# Fitting a nanobody to a BrnT family toxin

The binder covers a largely hydrophobic surface of a BrnT family toxin, where strands near the N terminus lie beside a group of helices. The strands offer exposed backbone, and polar side chains border the helical patch.

Target sequence: MTEARLLANGDIELGQYCLSPHALQRFVERTGQPLEEIFDAIQDAHVDWDYPVKGEADHYAIRSGQMVFICKCVGAMHHIKTAVIAKAKKRRKKA

Starting nanobody: DVQLQASGGGSVQAGGSLRLSCVASQNISSFFGMGWYRQVPGSQRERVALIMQDISLYAGSVEGRFTISRDNAKNSIYLQMNNLKPEDSAVYYCRAEDYNGYWGQGTQVTVSS

Predicted starting complex, target first:
């Protein structure tokens, strides 16, 4: 299990990703999942090129099961901005 | 409007231990998380420990030496500080990590060489 760590600015570092405690609170509320499940999902997630990410060249989606996280690259760190529970079978068509 | 009371600070020699306590005026299970911060005069407050649900996180400078814990029955969080170093000297604050972020009163920790 990748260890989580507090960064100097108060954000939580989890591997190559970071997110705020406030964002985690929203993820718990939105998903109904315990924090440990959210951490595990982030660590196990894979890039989902089929998930629509509106208008953002520096944004992308990662997915673990039904959990989808919208990320933004800032330098070497990947900021998780939001999480959603993906609806079944709804995807962008492949390019 | 949560009232927080921090205590347990004091003076200790390097290598020693202290246990800080923070008692809240309302049920702490209503907060997503609670944390400990420290501040040296002239610097910004630094988050050193955070507990959310049953997950505890630490700043790298204190990991392995500090342990945050929660006792919902006593409406309290604690910070066990072991192997204290002079650079741990600061005023320590507790905080509820809800939307508005409630601060406790600070308690001074002084670690001598």
């Amino acid at each position: 299990m990748t260890e989580a760590r507090l960064l100097a600015n108060g954000d939580i570092e989890l591997g190559q990703y970071c997110l705020s405690p406030h964002a985690l609170q929203r993820f718990v509320e939105r998903t109904g999942q315990p924090l440990e499940e959210i951490f595990d999902a982030i660590q196990d997630a894979h890039v989902d090129w089929d998930y629509p990410v509106k208008g953002e060249a520096d944004h992308y989606a990662i997915r673990s099961g039904q959990m989808v996280f919208i990320c933004k690259c800032v330098g070497a760190m990947h900021h998780i901005k939001t999480a959603v529970i993906a609806k079944a079978k709804k995807r962008r068509k492949k390019a | 409007d949560v009232q927080l009371q921090a205590s347990g600070g004091g003076s200790v020699q390097a290598g020693g231990s202290l246990r800080l306590s923070c008692v809240a005026s309302q049920n702490i299970s209503s907060f997503f998380g609670m944390g400990w911060y420290r501040q040296v005069p002239g610097s910004q407050r630094e988050r050193v420990a955070l507990i959310m649900q049953d997950i505890s996180l630490y700043a790298g400078s204190v990991e392995g030496r500090f342990t945050i814990s929660r006792d919902n029955a006593k409406n309290s969080i604690y910070l066990q500080m072991n192997n204290l170093k002079p650079e741990d000297s600061a005023v320590y604050y507790c905080r509820a990590e809800d939307y508005n972020g409630y601060w406790g009163q600070g308690t001074q920790v002084t670690v001598s060489s």

Numbering runs sequentially along each chain, without an antibody scheme. All structures and binding outcomes here are predictions, with no experimental measurement behind them.

Each mutant is made from, and compared with, the template: the best design so far, initially the starting nanobody. Mutations are always in the binder.

## CDR1 and CDR2 on the hydrophobic surface

Do F32D, L50F and I55P together weaken the interaction with the target? Yes, they are predicted to weaken it. In the template, F32 rests against target L24, Q25, V28 and L35, while binder L50 and I55 cover neighboring hydrophobic surface. The mutant cannot be placed reliably. Burying a charge, adding bulk or constraining the backbone could each be responsible.

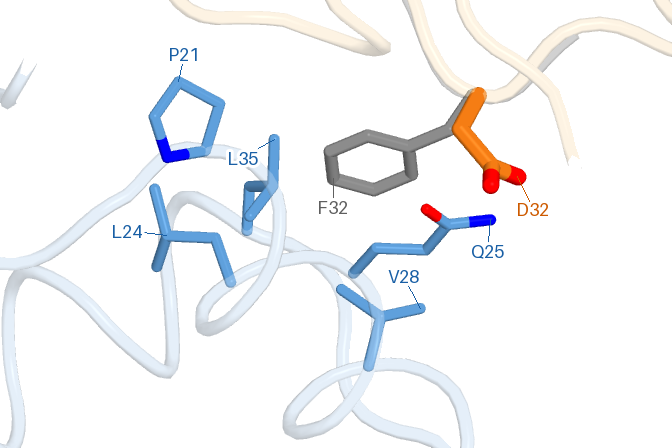
F32D, overlaid on the template's pose, with the old side chain gray, the new one orange and target P21, L24, Q25, V28 and L35 blue. These views use one predicted model apiece and draw its polar contacts as dashes; a bond that most other predictions lack is treated as absent in the text.

Does combining F32L, L50I and Y58N strengthen, weaken or preserve binding? It weakens binding, by this estimate. Binder Y58 normally makes a backbone hydrogen bond with target L6. No dependable binding position emerges, although both other replacements stay hydrophobic, and the loss cannot be traced to one contact.

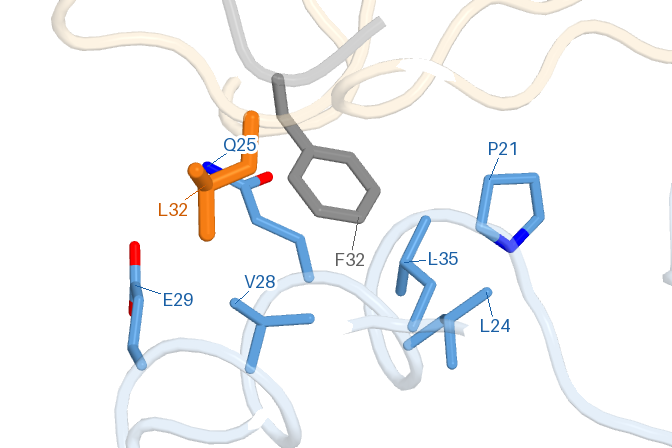
F32L beside target L24, Q25, V28 and L35.

What is the expected effect of D54G on binding? Essentially none. Neither aspartate nor glycine keeps a contact with the target here, which suggests that the side chain is dispensable. The template keeps D54.

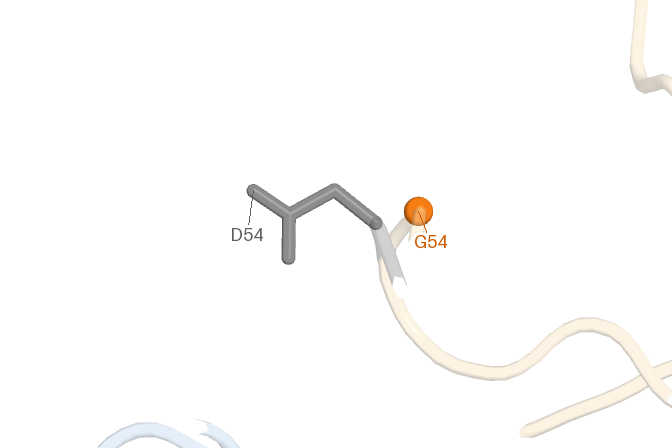
D54G, with no target residue close enough to draw.

Do F32I, Q53G and L57F weaken the interaction? Yes, the modelled interaction weakens. Binder Q53 hydrogen-bonds to the backbone of target L35, and binder L57 fits against target A4, L6 and I12. Glycine removes a side chain and phenylalanine may crowd its site, but the mutant's placement is too uncertain to tell.

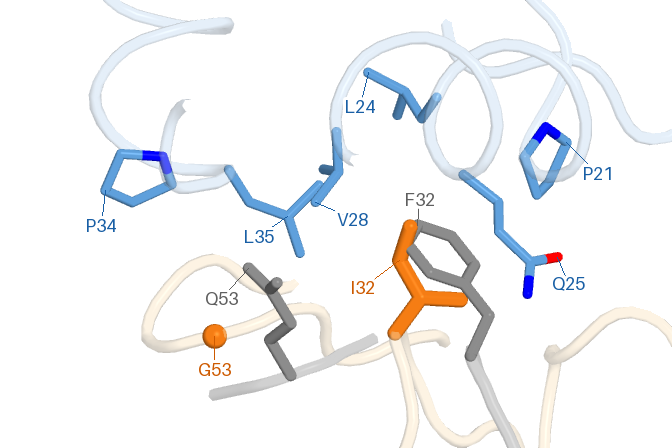
F32I and Q53G near target L24, V28, P34 and L35.

What is the best estimate for F32Y, Q53E and L57A: stronger, weaker or preserved binding? Weaker, by this prediction, with no convincing docked arrangement. Tyrosine brings a hydroxyl to a mostly nonpolar site, glutamate lacks glutamine's hydrogen-bond donor, and alanine covers less surface. Any of these might contribute.

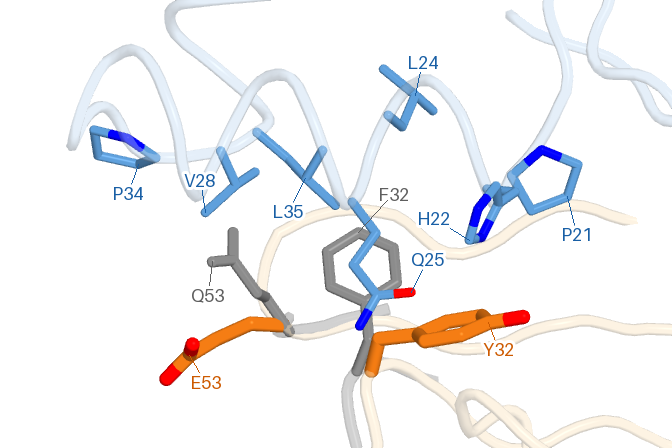
F32Y and Q53E, overlaid on the template's pose, near target Q25, V28 and L35.

How are F32H, I55K and Y58K expected to affect binding? They are expected to diminish it. Binder I55 lies against target L35, E36 and F39. Lysine could in principle pair with that glutamate, but seems poorly suited to its nonpolar neighbors. The mutant has no trustworthy pose in which to check this.

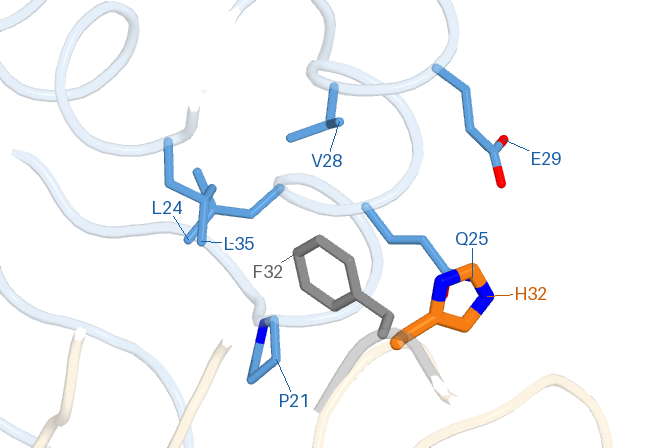
F32H, overlaid on the template's pose, near target L24, Q25, V28 and L35.

Does F32L alone weaken the interaction? Yes, in the prediction it does. Removing the ring from target L24, Q25, V28 and L35 is enough to leave the binder's position unresolved. Since leucine is also hydrophobic, the size and flat shape of phenylalanine probably matter.

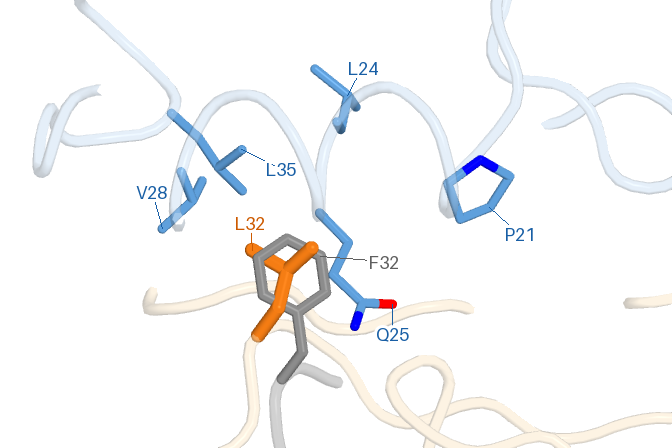
F32L among target P21, L24, Q25, V28 and L35.

## The strand edge and the CDR3 rim

Does A59L strengthen, weaken or preserve binding? It strengthens binding, by this estimate. Alanine only grazes target L6, whereas leucine also brushes target L7 and A8. The longer side chain may shield more surface, though such light contacts explain little. A59L enters the template.

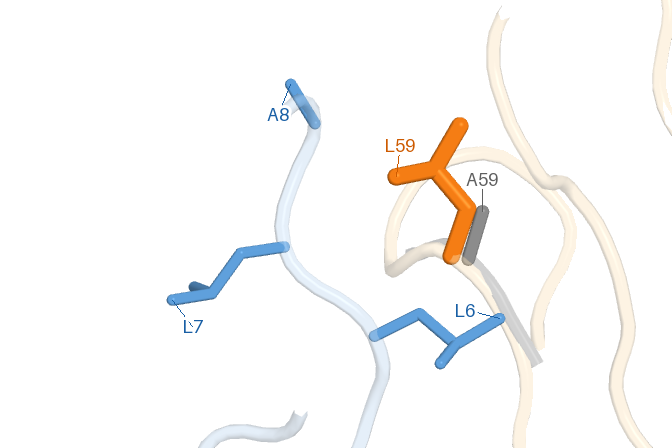
A59L beside target L6, L7 and A8.

What effect is expected from L57I, Y58I and D98L? Little or none. Binder I57 adds target R5 and F39 to the old contacts, and binder G60 gains a backbone hydrogen bond with target L6. However, binder M52 loses its packing against target I12 and L24. Gains and losses may cancel, and the template is unchanged.

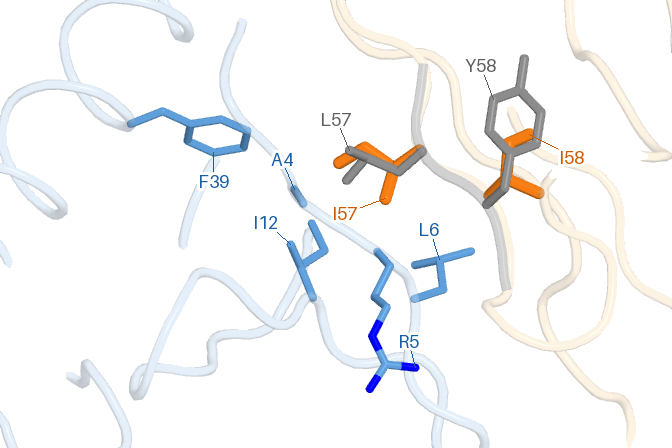
L57I and Y58I beside target A4, R5, L6, I12 and F39.

Do L50Q, I55L and D98E weaken the interaction? Yes, the computed interaction is weaker. Binder position 50 loses target P21, position 55 loses target E36, and binder R47 no longer hydrogen-bonds to the backbone of target G10. New packing, including binder E98 against target Q25, apparently fails to compensate.

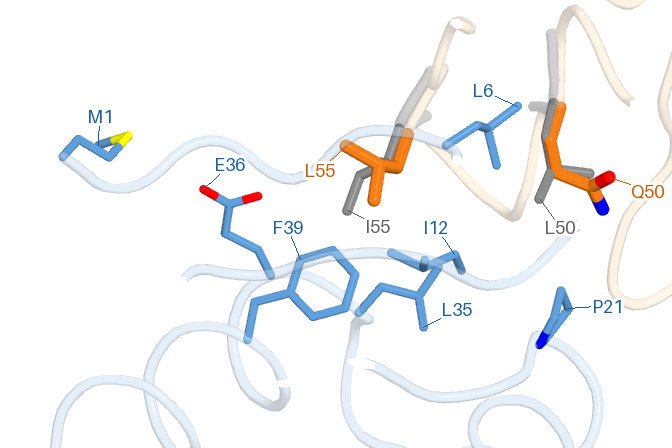
I55L and L50Q near target L6, P21, L35, E36 and F39.

Is Y99D likely to strengthen, weaken or preserve binding? It preserves binding, by this estimate. Neither side chain engages the target consistently, which may be why such different chemistry is tolerated. The mutant does not replace the template.

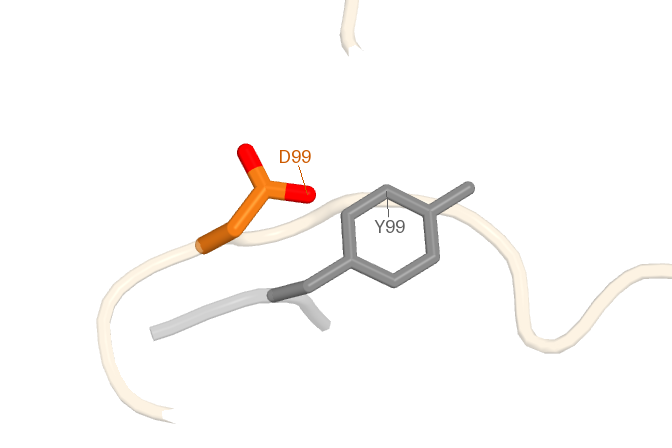
Y99D, with no target residue within drawing range.

## The helical face

What is the expected effect of F32T, Q53L and E97Q? Binding is expected to diminish sharply. These mutations remove the aromatic ring, replace the amide beside target L35 and alter a residue resting on target P21. No reliable complex results, plausibly in part because small, polar threonine cannot fill the ring's space.

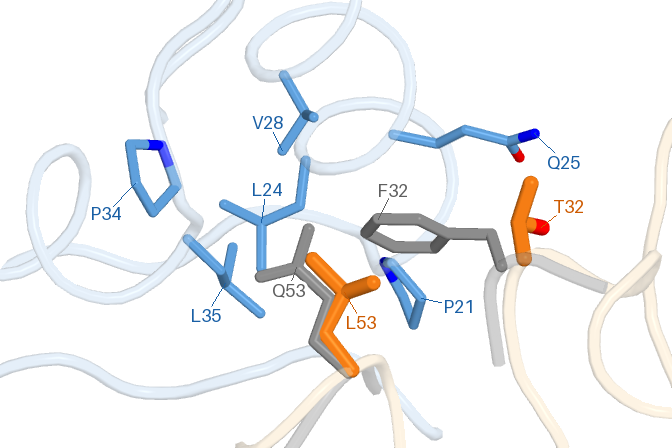
F32T and Q53L, overlaid on the template's pose, near target L24, V28 and L35.

Do F32V, Q53E and L59I weaken the interaction? Yes, the predicted weakening is large, and the binding position becomes uncertain. Binder L59 makes only glancing contacts in the template, so the other changes, both facing target L35, are likelier causes. This mutant cannot separate them.

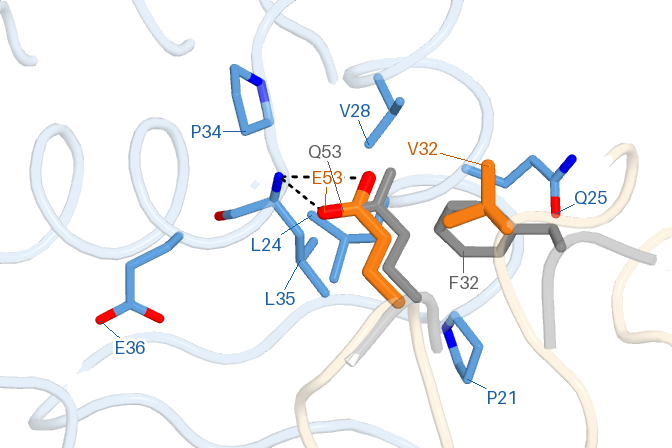
F32V and Q53E near target V28, P34, L35 and E36.

Would F32D, L50M and L59F strengthen, weaken or preserve binding? They weaken it greatly, by this estimate, leaving no credible pose. Methionine keeps the position facing target L6 and P21 nonpolar, but aspartate puts charge where the ring meets target leucines and valine, probably at a cost.

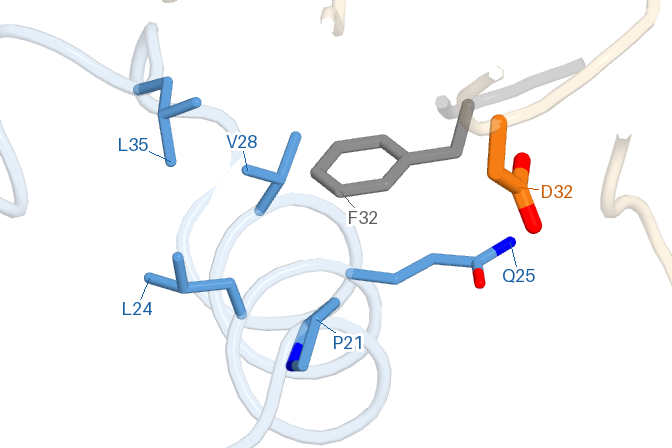
F32D, overlaid on the template's pose, near target L24, V28 and L35.

## The CDR2 strand and surrounding loops

What is Y58I alone expected to do? It is expected to diminish binding. The backbone hydrogen bond with target L6 gives way to a faint contact, and binder L57 also loses its packing there, despite gains elsewhere. A side chain can apparently influence how well its backbone pairs.

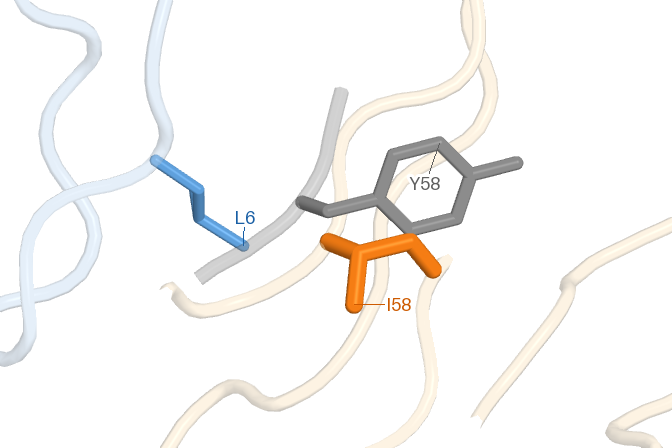
Y58I beside target L6.

Do L57I, D98L and Y99D weaken the interaction? No, the modelled interaction tightens. Binder I57 retains target A4, L6 and I12 and adds R5 and F39. Binder L98 settles against target H22 and Q25, where aspartate only skims Q25, while binder D99 makes no lasting contact. Broader packing is a plausible cause, though no single mutation can claim it. All three join the template.

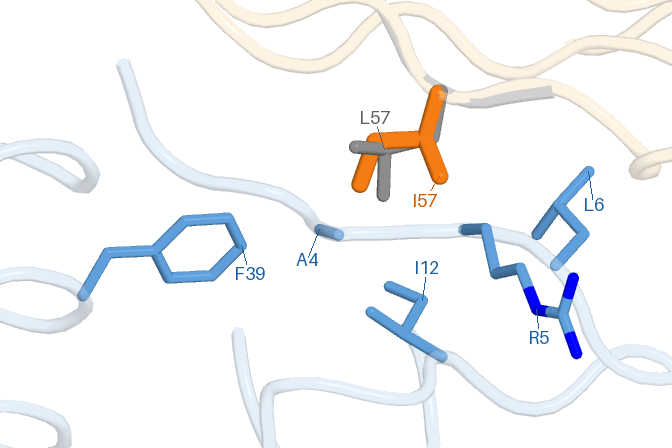
L57I among target A4, R5, L6, I12 and F39.

Do F32W, I55H and Y58K strengthen, weaken or preserve binding? They weaken it severely, by this estimate. Tryptophan may be too large for the site around target V28, and histidine too polar for target L35 and F39. With no settled pose, both explanations remain tentative.

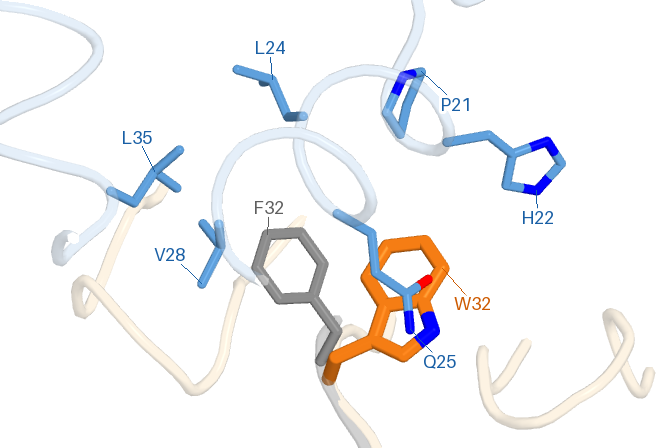
F32W, overlaid on the template's pose, near target L24, Q25, V28 and L35.

What is the expected effect of G33S? No appreciable change in binding. Neither residue holds a target contact, and the loss of binder Q53's packing against target L35 appears to cost little. The template stays as it is.

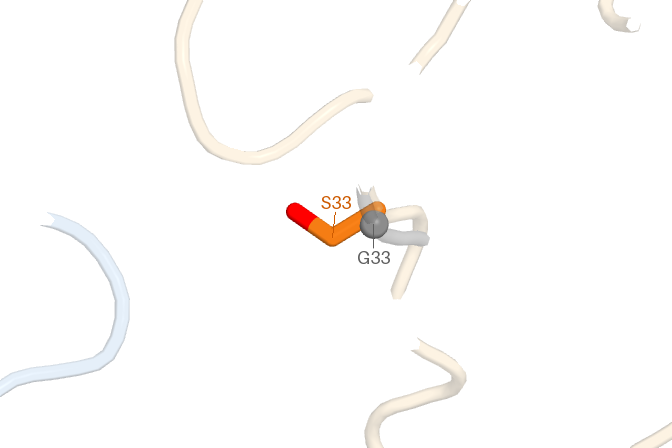
G33S, with no target residue near enough to show.

Do G33S, S56P and Y58I together weaken the interaction? No, it is predicted to tighten. Positions 33 and 56 still lack steady target contacts. Binder I58 keeps the backbone hydrogen bond with target L6, and binder G60 adds another. Binder M52 gains target P21, although it and binder F32 lose target L24. Proline may steady the strand in a shape that accommodates isoleucine, but it is never tested alone. All three mutations are kept.

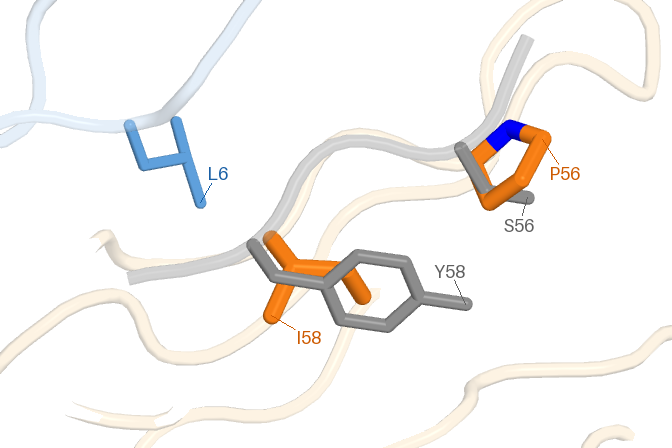
Y58I and S56P with target L6.

## The whole interface

The best design carries G33S, S56P, L57I, Y58I, A59L, D98L and Y99D. It is predicted to bind far better than the starting nanobody, with moderate confidence in the modelled interface.

Final sequence: DVQLQASGGGSVQAGGSLRLSCVASQNISSFFSMGWYRQVPGSQRERVALIMQDIPIILGSVEGRFTISRDNAKNSIYLQMNNLKPEDSAVYYCRAELDNGYWGQGTQVTVSS

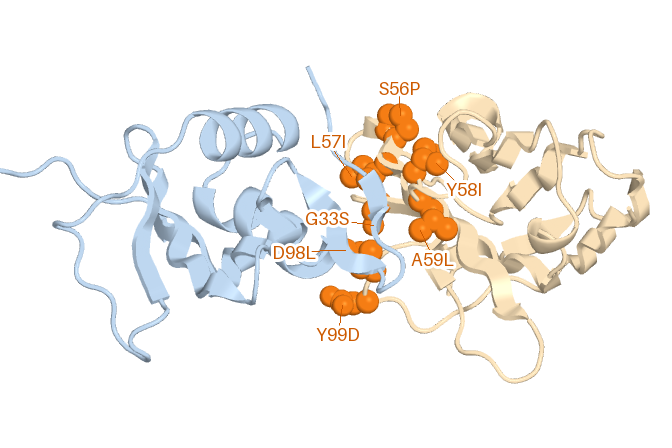
The final complex, with the target pale blue, the binder pale orange and side chains that differ from the start as orange spheres.

## What this target wants from a binder

On the helices, the predictions favor phenylalanine at binder position 32, against target Q25 and V28. Every mutant replacing it fares worse, though only leucine is tested alone. Binder L50, M52 and I55 supply nonpolar packing nearby, while binder R47 and Q53 hydrogen-bond to the backbone of target G10 and L35, respectively.

Along the strand, they favor aliphatic side chains at binder positions 57 and 59, with the backbone of positions 58 and 60 paired to target L6. At the rim, binder L98 covers target P21, H22 and Q25. In the final model, binder D99 also hydrogen-bonds to target H22 and binder E63 forms a salt bridge with target R5, though neither contact's value is isolated.

The predictions argue against replacing binder F32 and, less directly, against polar residues at positions 50 and 55 or losing the amide at 53. They also favor judging mutations in context: Y58I lowers predicted binding alone, yet belongs to the best combination.